The target is a DNA-entry nuclease from Paenibacillaceae, or possibly one domain of it.

Target sequence: MQGDGVRYDRYNRMLYHPDYHPNQGKPYTTKENAYLCKHYIRGQVKTLALDMGRTEHSIRQHVNELRRLGQFDHYKSMVFKDE

The binder is a nanobody (VHH) of 125 residues, with starting sequence: DVQLVESGGGLVNPGGSLRLSCAASGRTGSVIIMGWFRQAPGKEREFVVAITLSGHTEDAVSLEGRFTISRDNAKNTVYLQINSLRPEDTAVYYCASGRAAIGLDLSSESYYDYWGQGTLVTVSS

This is the structural model for those sequences.
């Protein structure tokens, strides 16, 4: 509330704030697209947006674009090995 | 501000297991990543493992998967399970918290704004 200067839109989605959204406006990497598509679950988008440092609006907009391009399932199924 | 309090350190035998806890309090709404670092005597502090709000984890490859992190978002608490303990795991273990990492790279200390005072783990030799 008055602690952080955080503001919300009419859908209760956090507006841009530099401390919460350090990645806002940056291109998505392949790893980020895979992470996004694997964790894009109804009821959990607010948490996902915070994880990724982007506004919820940006996350939803990007998912819509990936779906329109037919790329959502591709990224969701992608496997990365840390080694 | 965020306060981090570690617990669970102590003396353990080689091959044993230990579970550390770290509870966050204060302005926890900005706690996006939480992680564990350690500092052995005479060494620089090193990354161990970290976790995001959604449960994405990253661990240091050199630790061979022996360190597992979990997170209870309702309690603002993370846990570090340490298995197959070795004398070289002796260190002060620090809990840290911060904002979203760039590129999902959780291992850089620069993303962690708040640090606990540490809890000592000693593995007998």
């Amino acid at each position: 509330m008055q602690g952080d200067g955080v503001r919300y839109d009419r859908y209760n989605r956090m507006l841009y704030h530099p401390d919460y959204h350090p990645n806002q406006g940056k291109p998505y990497t392949t790893k980020e697209n895979a992470y996004l598509c694997k964790h894009y679950i109804r009821g959990q988008v607010k948490t996902l947006a915070l994880d990724m440092g982007r506004t919820e609006h940006s996350i939803r907009q990007h998912v819509n674009e990936l779906r329109r391009l037919g790329q959502f399932d591709h990224y969701k199924s992608m496997v990365f090995k840390d080694e | 501000d965020v306060q981090l309090v570690e617990s669970g350190g102590g003396l353990v035998n080689p091959g044993g297991s230990l579970r550390l806890s770290c509870a966050a309090s204060g302005r926890t709404g900005s706690v996006i990543i939480m992680g564990w670092f350690r500092q052995a005597p005479g060494k620089e502090r090193e990354f161990v493992v970290a976790i995001t709000l959604s449960g994405h984890t990253e661990d240091a490859v050199s630790l061979e998967g022996r360190f597992t992190i979990s997170r209870d978002n309702a309690k603002n608490t993370v846990y570090l399970q340490i298995n197959s303990l070795r004398p070289e795991d002796t260190a002060v273990y620090y809990c840290a918290s911060g904002r979203a990492a760039i590129g999902l790279d959780l291992s850089s200390e620069s993303y962690y704004d708040y640090w606990g005072q540490g809890t000592l783990v000693t593995v007998s030799s």

The site spans target helices, including K31, Y35, H39 and T47 to M52, and loops, including D19, Y20, P22 and N23. Numbering runs sequentially along each chain and follows no antibody scheme. Every structure here, and every gain, loss or tie, is computed rather than measured. Each candidate carries mutations to the template, meaning the best design so far.

## Candidate 1: L104->S

Q: The binder's L104, in CDR3, rests against the target's Y35. Is the L104->S variant predicted to be a stronger or weaker binder than the template?

A: Weaker, and no reliable pose emerges. Serine is probably too small and polar to cover the tyrosine ring. The template keeps leucine.

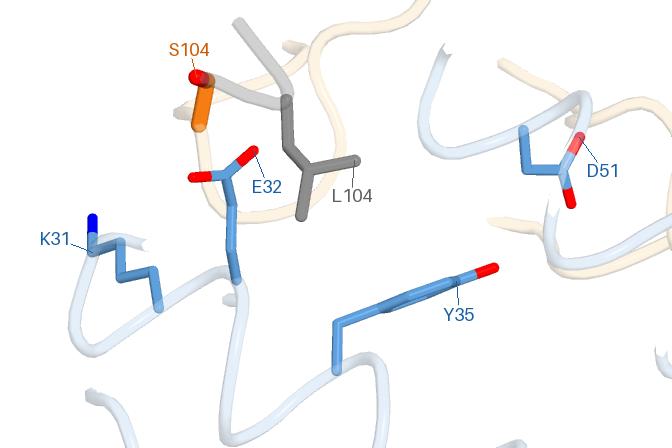
L104->S near target K31, E32, Y35 and D51, with the old side chain gray, the new one orange and target residues blue. Each close-up shows one of several predicted models, with close polar atoms joined by dashes; the discussion ignores those that don't recur across predictions.

## Candidate 2: L53->P

Q: In CDR2, L53 touches target T47 and L50, and its backbone hydrogen-bonds to D51. Judge the L53->P variant: does predicted binding drop?

A: No, it holds steady. The pose shifts, and proline lies against L50 and D51 without the hydrogen bond. Contact with target Y20 passes from binder S30 to I32, so the rearrangement may offset the loss. Leucine stays.

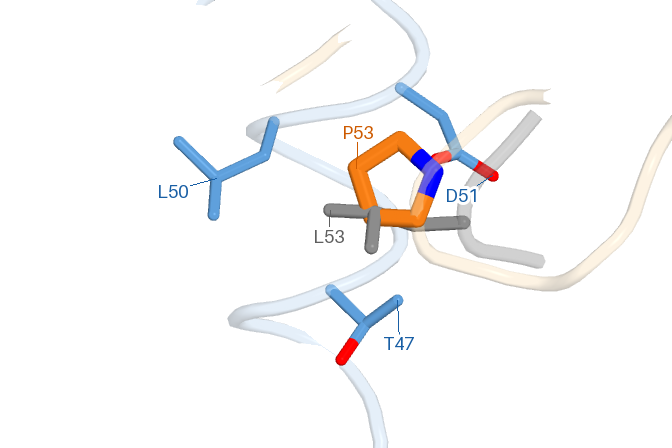
L53->P with target T47, L50 and D51.

## Candidate 3: G29->Y

Q: G29, in CDR1, only grazes target Y20. Can the G29->Y variant out-bind the template in the prediction?

A: Yes, it can. Tyrosine lies against target D19 and Y20, while binder T28 replaces S30 as a partner of Y20. The ring likely covers surface that glycine leaves bare. This candidate becomes the template.

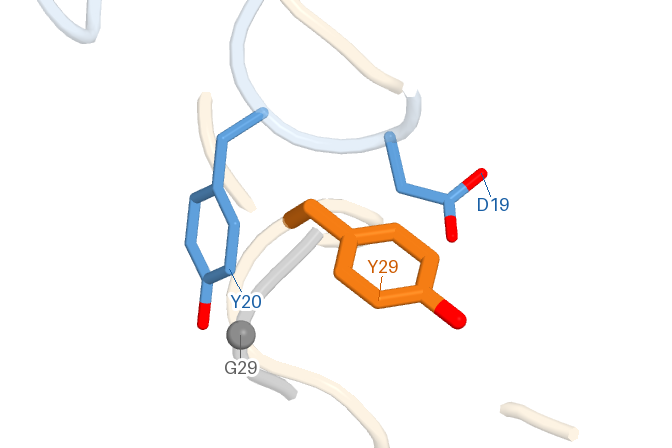
G29->Y with target D19 and Y20, the old binder laid onto the new pose.

## Candidate 4: I32->E

Q: CDR1's I32 sits against target L50. Tell me plainly, is I32->E expected to help or harm binding?

A: Harm, and badly. The model finds no convincing pose. A carboxylate is probably a poor partner for the nonpolar L50, especially with the acidic D51 next door. Isoleucine stays.

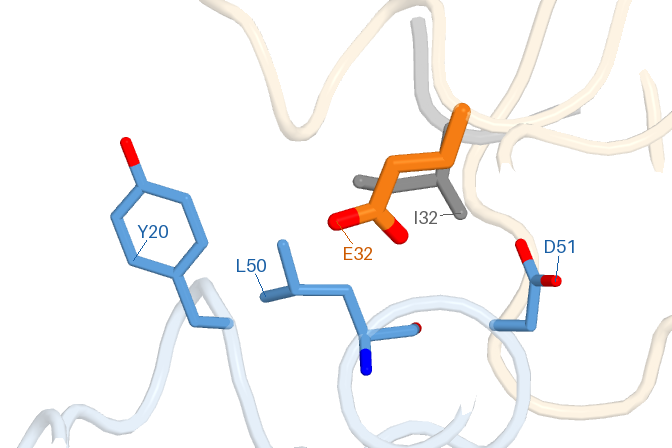
I32->E near target Y20, L50 and D51.

## Candidate 5: Y29->I

Q: The template's Y29 covers target D19 and Y20. Which word fits the Y29->I variant's predicted binding, stronger or weaker?

A: Weaker. Isoleucine reaches the same residues, but binder T28 loses touch with Y20. A flat ring may suit this surface, and support the loop, better than a branched chain. Tyrosine stays.

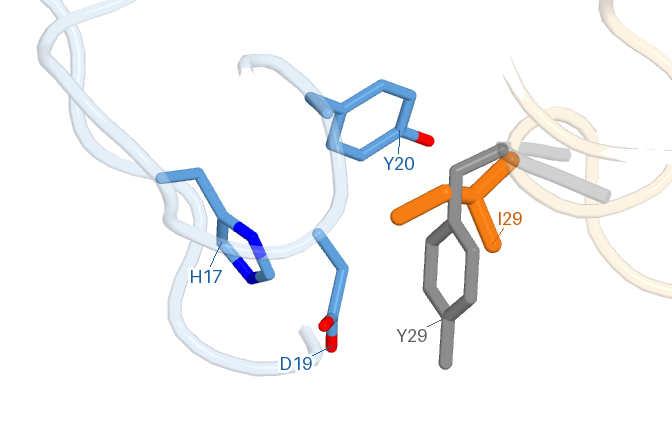
Y29->I with target H17, D19 and Y20.

## Candidate 6: L104->F

Q: Binder L104 still leans on target Y35. Could you let me know whether L104->F is likely to hurt the interaction?

A: No, the predicted interaction stays about the same. Phenylalanine keeps Y35 and reaches target M52, and binder H56 meets target H39. The added contacts bring no clear benefit, though a large nonpolar group seems acceptable here in this template. Leucine remains.

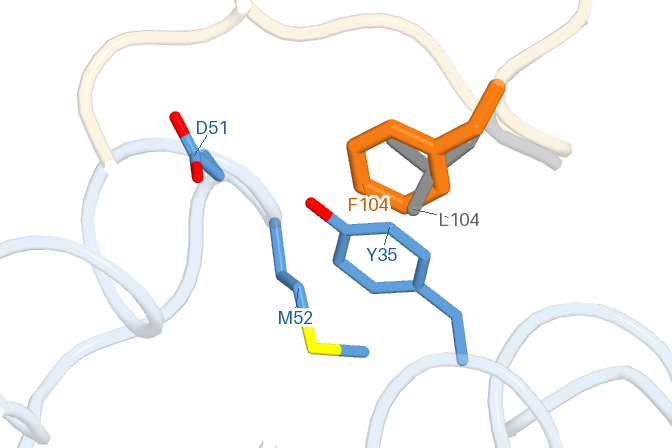
L104->F with target Y35, D51 and M52.

## Candidate 7: R27->K

Q: R27, in CDR1, forms a salt bridge with target D4. Is the R27->K variant modelled as a stronger or weaker binder than the template?

A: Neither, it is about on par. Lysine makes no lasting contact. In CDR3, I102 settles against target Y35, D51 and M52 as L104 leaves Y35. The salt bridge may be dispensable, or that shift may compensate. The template is unchanged.

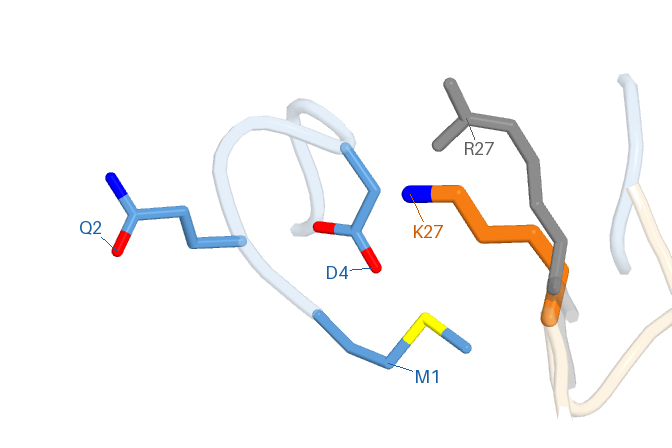
R27->K near target M1, Q2 and D4.

## Candidate 8: R99->L

Q: CDR3's R99 makes a salt bridge with target D19. Judge the R99->L variant: does computed binding drop?

A: Yes, it drops sharply, and no trustworthy pose remains. Leucine cannot pair with the aspartate's charge, which suggests that this salt bridge anchors the loop. Arginine stays.

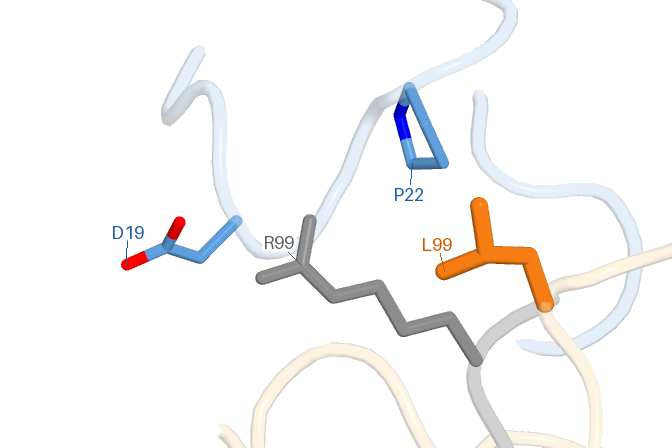
R99->L near target D19 and P22.

## Candidate 9: S54->L

Q: S54, in CDR2, touches target T47 and hydrogen-bonds to D51 through both backbone and side chain. Is the S54->L variant predicted to out-bind the template?

A: Yes, by a wide margin. Leucine keeps the backbone bond and nestles among target Y35, H39, Q44, T47, L48 and D51. Binder T52 gains a hydrogen bond to Y35, L53 presses against D51, and L104 reaches target K31. Filling this pocket with a nonpolar group apparently outweighs losing serine's side-chain bond. This is the new template.

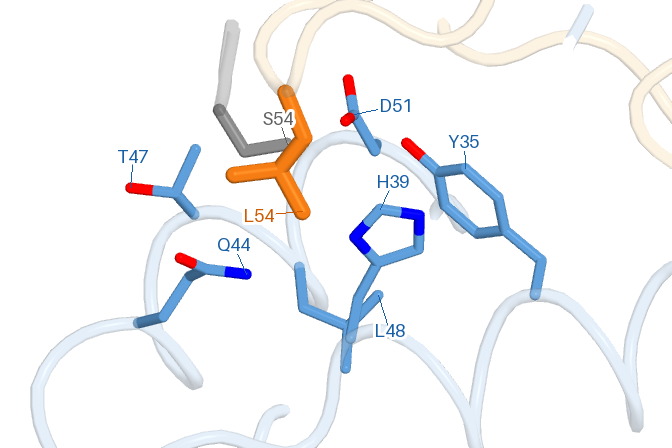
S54->L with target Y35, H39, Q44, T47, L48 and D51.

## Candidate 10: L54->Y

Q: Binder L54 now occupies the pocket between target Y35, H39, Q44, T47, L48 and D51. Put plainly, does L54->Y help or harm predicted binding?

A: It harms it greatly. Tyrosine retains the backbone bond to D51 but loses Y35 and L48. The T52–Y35 hydrogen bond also goes, as do the contacts of binder L53 with D51 and T28 with Y20. The ring is probably too long and rigid to seat properly. Leucine stays.

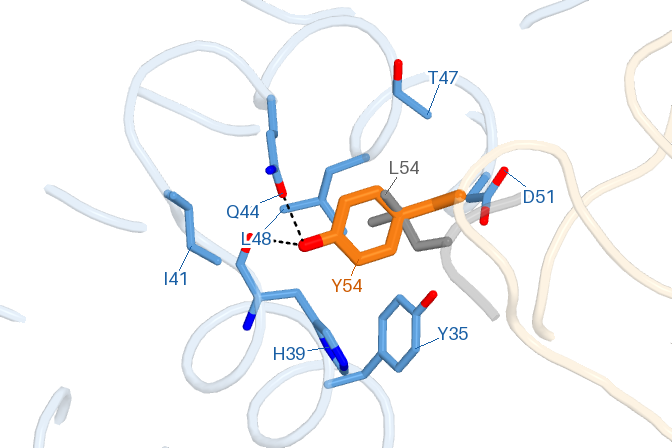
L54->Y with target Y35, H39, I41, Q44, T47, L48 and D51.

## Candidate 11: H56->V, E109->L, Y111->S

Q: CDR2's H56 touches target Y35, while E109 and Y111 in CDR3 have no stable contacts. With H56->V, E109->L and Y111->S together, is expected binding stronger or weaker?

A: Stronger. Valine meets both Y35 and H39, while L109 and S111 stay off the target. Binder T52 closes onto Y35, and A100 and I102 onto target P22, though L53 loses its close fit against D51. A better fit at 56 or a reshaped CDR3 could be responsible, so no single mutation earns the credit. All three enter the template.

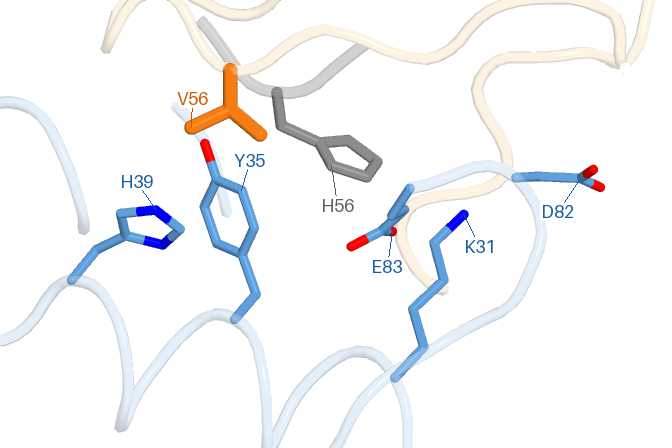
H56->V with target K31, Y35, H39, D82 and E83.

## Candidate 12: L104->F

Q: Binder L104 now lies against target K31, E32 and Y35, with a backbone hydrogen bond to K31. Would you say L104->F is likely to hurt the interaction in this template?

A: Yes, it is predicted to hurt. Phenylalanine retains only Y35, and losing an acid–acid approach between binder E58 and target E83 does not make up for it. The same mutation is neutral in candidate 6, but leucine now seems to have a snugger seat that the ring cannot copy. Leucine stays.

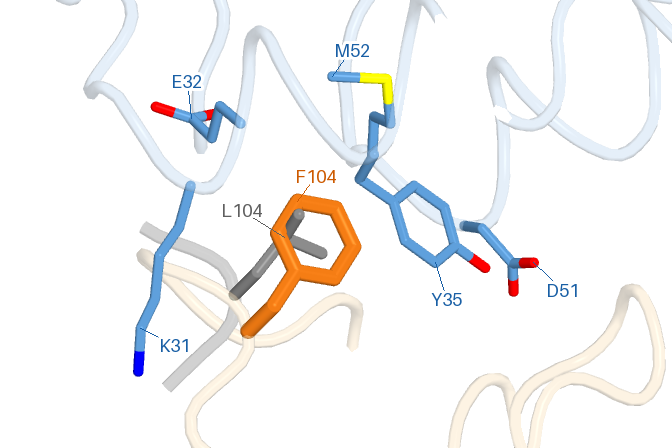
L104->F with target K31, E32, Y35, D51 and M52.

## Candidate 13: Y29->F, I102->V, G103->A

Q: Binder Y29 covers target D19 and Y20, I102 touches P22, and G103's backbone bonds to N23. With Y29->F, I102->V and G103->A, is the predicted binder stronger or weaker than the template?

A: Neither, it is roughly level. Phenylalanine keeps tyrosine's partners, hinting that the ring matters more than the hydroxyl. V102 only brushes target N23 and K26, and A103 skims T29, K31 and E32. Binder A100 leaves P22, while L54 gains contact with D51. The individual effects may cancel, and none of these mutations is kept.

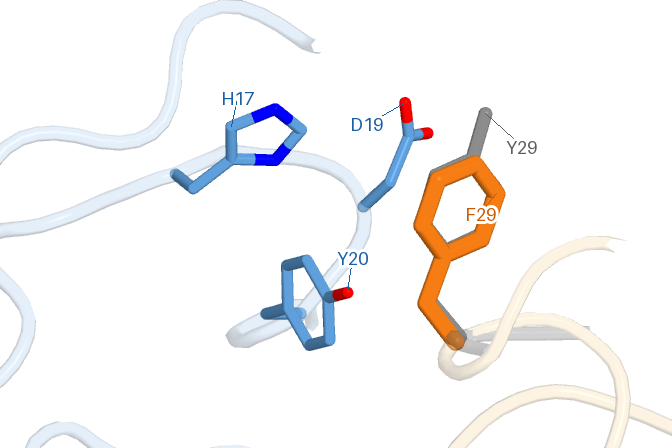
Y29->F with target H17, D19 and Y20.

## Candidate 14: V56->T

Q: Binder V56 rests on target Y35 and H39. Judge the V56->T variant: does modelled binding drop?

A: No, it holds steady. Threonine, similar in shape, stays against Y35 and hydrogen-bonds to H39, while binder T52 loses its snug contact with Y35. The trade looks even, and valine remains.

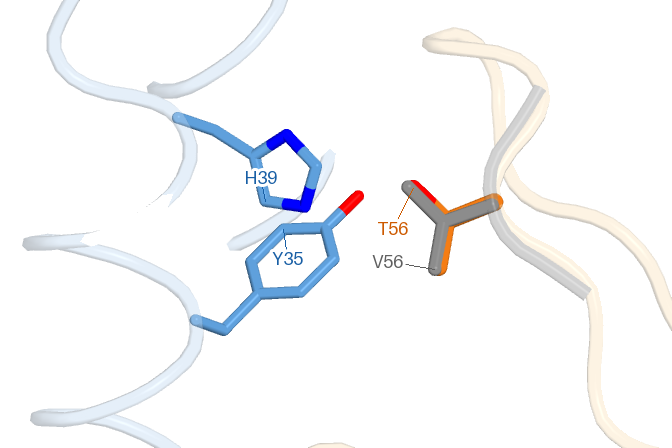
V56->T with target Y35 and H39.

## Candidate 15: R99->K

Q: Binder R99 lies along target D19 and pairs with its charge. Can the R99->K variant out-bind the template in the model?

A: No, it ties. Lysine preserves both the contact and the salt bridge. Set beside the leucine result, this suggests that positive charge is the requirement. Arginine remains.

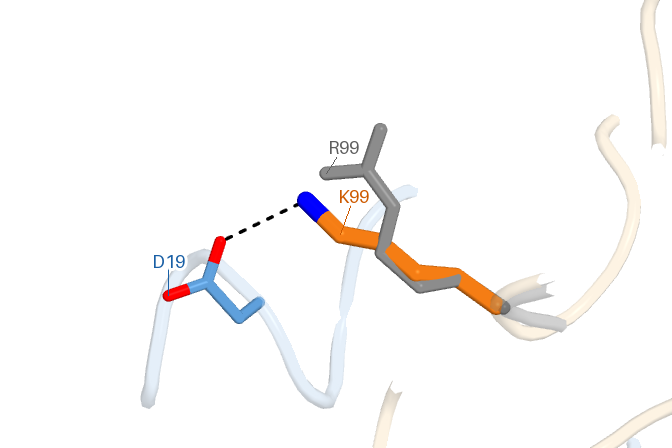
R99->K with target D19.

## Candidate 16: L54->F, D59->P, G103->K

Q: Binder L54 fills its pocket and bonds to target D51 through its backbone, CDR2's D59 grazes D82, and G103 hydrogen-bonds to N23. Tell me plainly, are L54->F, D59->P and G103->K together predicted to help or harm binding?

A: Harm, severely. Phenylalanine keeps H39, Q44, T47 and L48 but loses Y35 and the D51 bond, and binder T52 loosens from Y35. P59 has no lasting contact, and K103 merely brushes N23. The trouble at 54 echoes tyrosine's, but any of the mutations could contribute. The template stands.

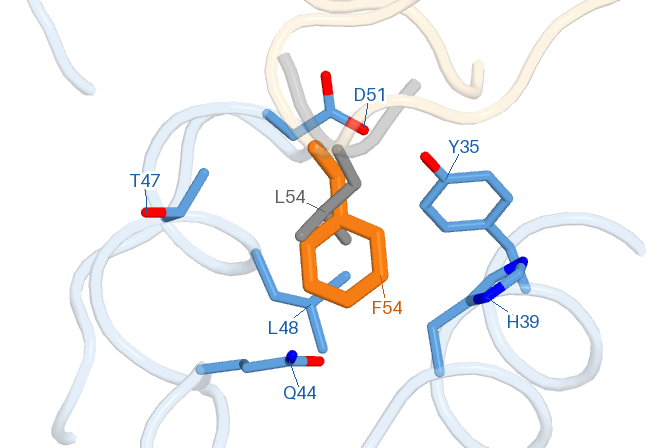
L54->F with target Y35, H39, Q44, T47, L48 and D51.

## What the target wants

The best design is candidate 11, carrying G29->Y, S54->L, H56->V, E109->L and Y111->S. It is predicted to bind far better than the start, with a confidently modelled interface.

Final sequence: DVQLVESGGGLVNPGGSLRLSCAASGRTYSVIIMGWFRQAPGKEREFVVAITLLGVTEDAVSLEGRFTISRDNAKNTVYLQINSLRPEDTAVYYCASGRAAIGLDLSSLSSYDYWGQGTLVTVSS

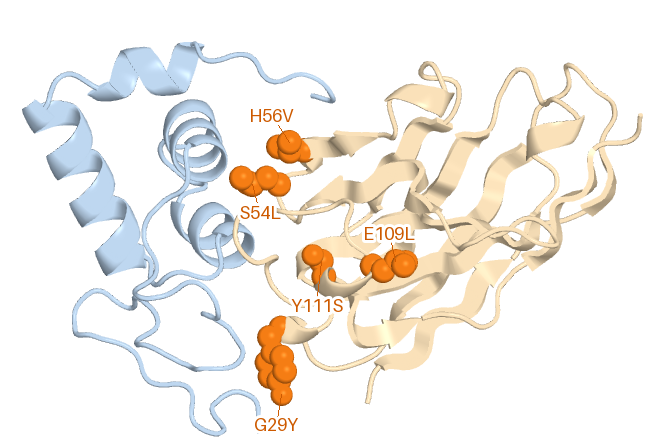
The whole final complex, with the target pale blue, the binder pale orange and side chains that differ from the start as orange spheres.

In CDR2, the predictions favor leucine at 54, filling the pocket lined by target Y35, H39, Q44, T47 and L48. Binder T52, L53 and L54 hydrogen-bond to target D51 beside it, and either valine or threonine serves at 56.

In CDR1, they favor an aromatic ring at 29 over target D19 and Y20, and a nonpolar residue at 32 against L50. In CDR3, they favor arginine or lysine at 99 for target D19, and leucine at 104 against K31, E32 and Y35. The stretch between them rests on target P22 and makes backbone bonds to N23.

The predictions argue against an acid at 32, an uncharged residue like leucine at 99, and glycine or isoleucine at 29. They also disfavor aromatic bulk at 54, serine at 104, and phenylalanine at 104 once the leucine there is closely seated.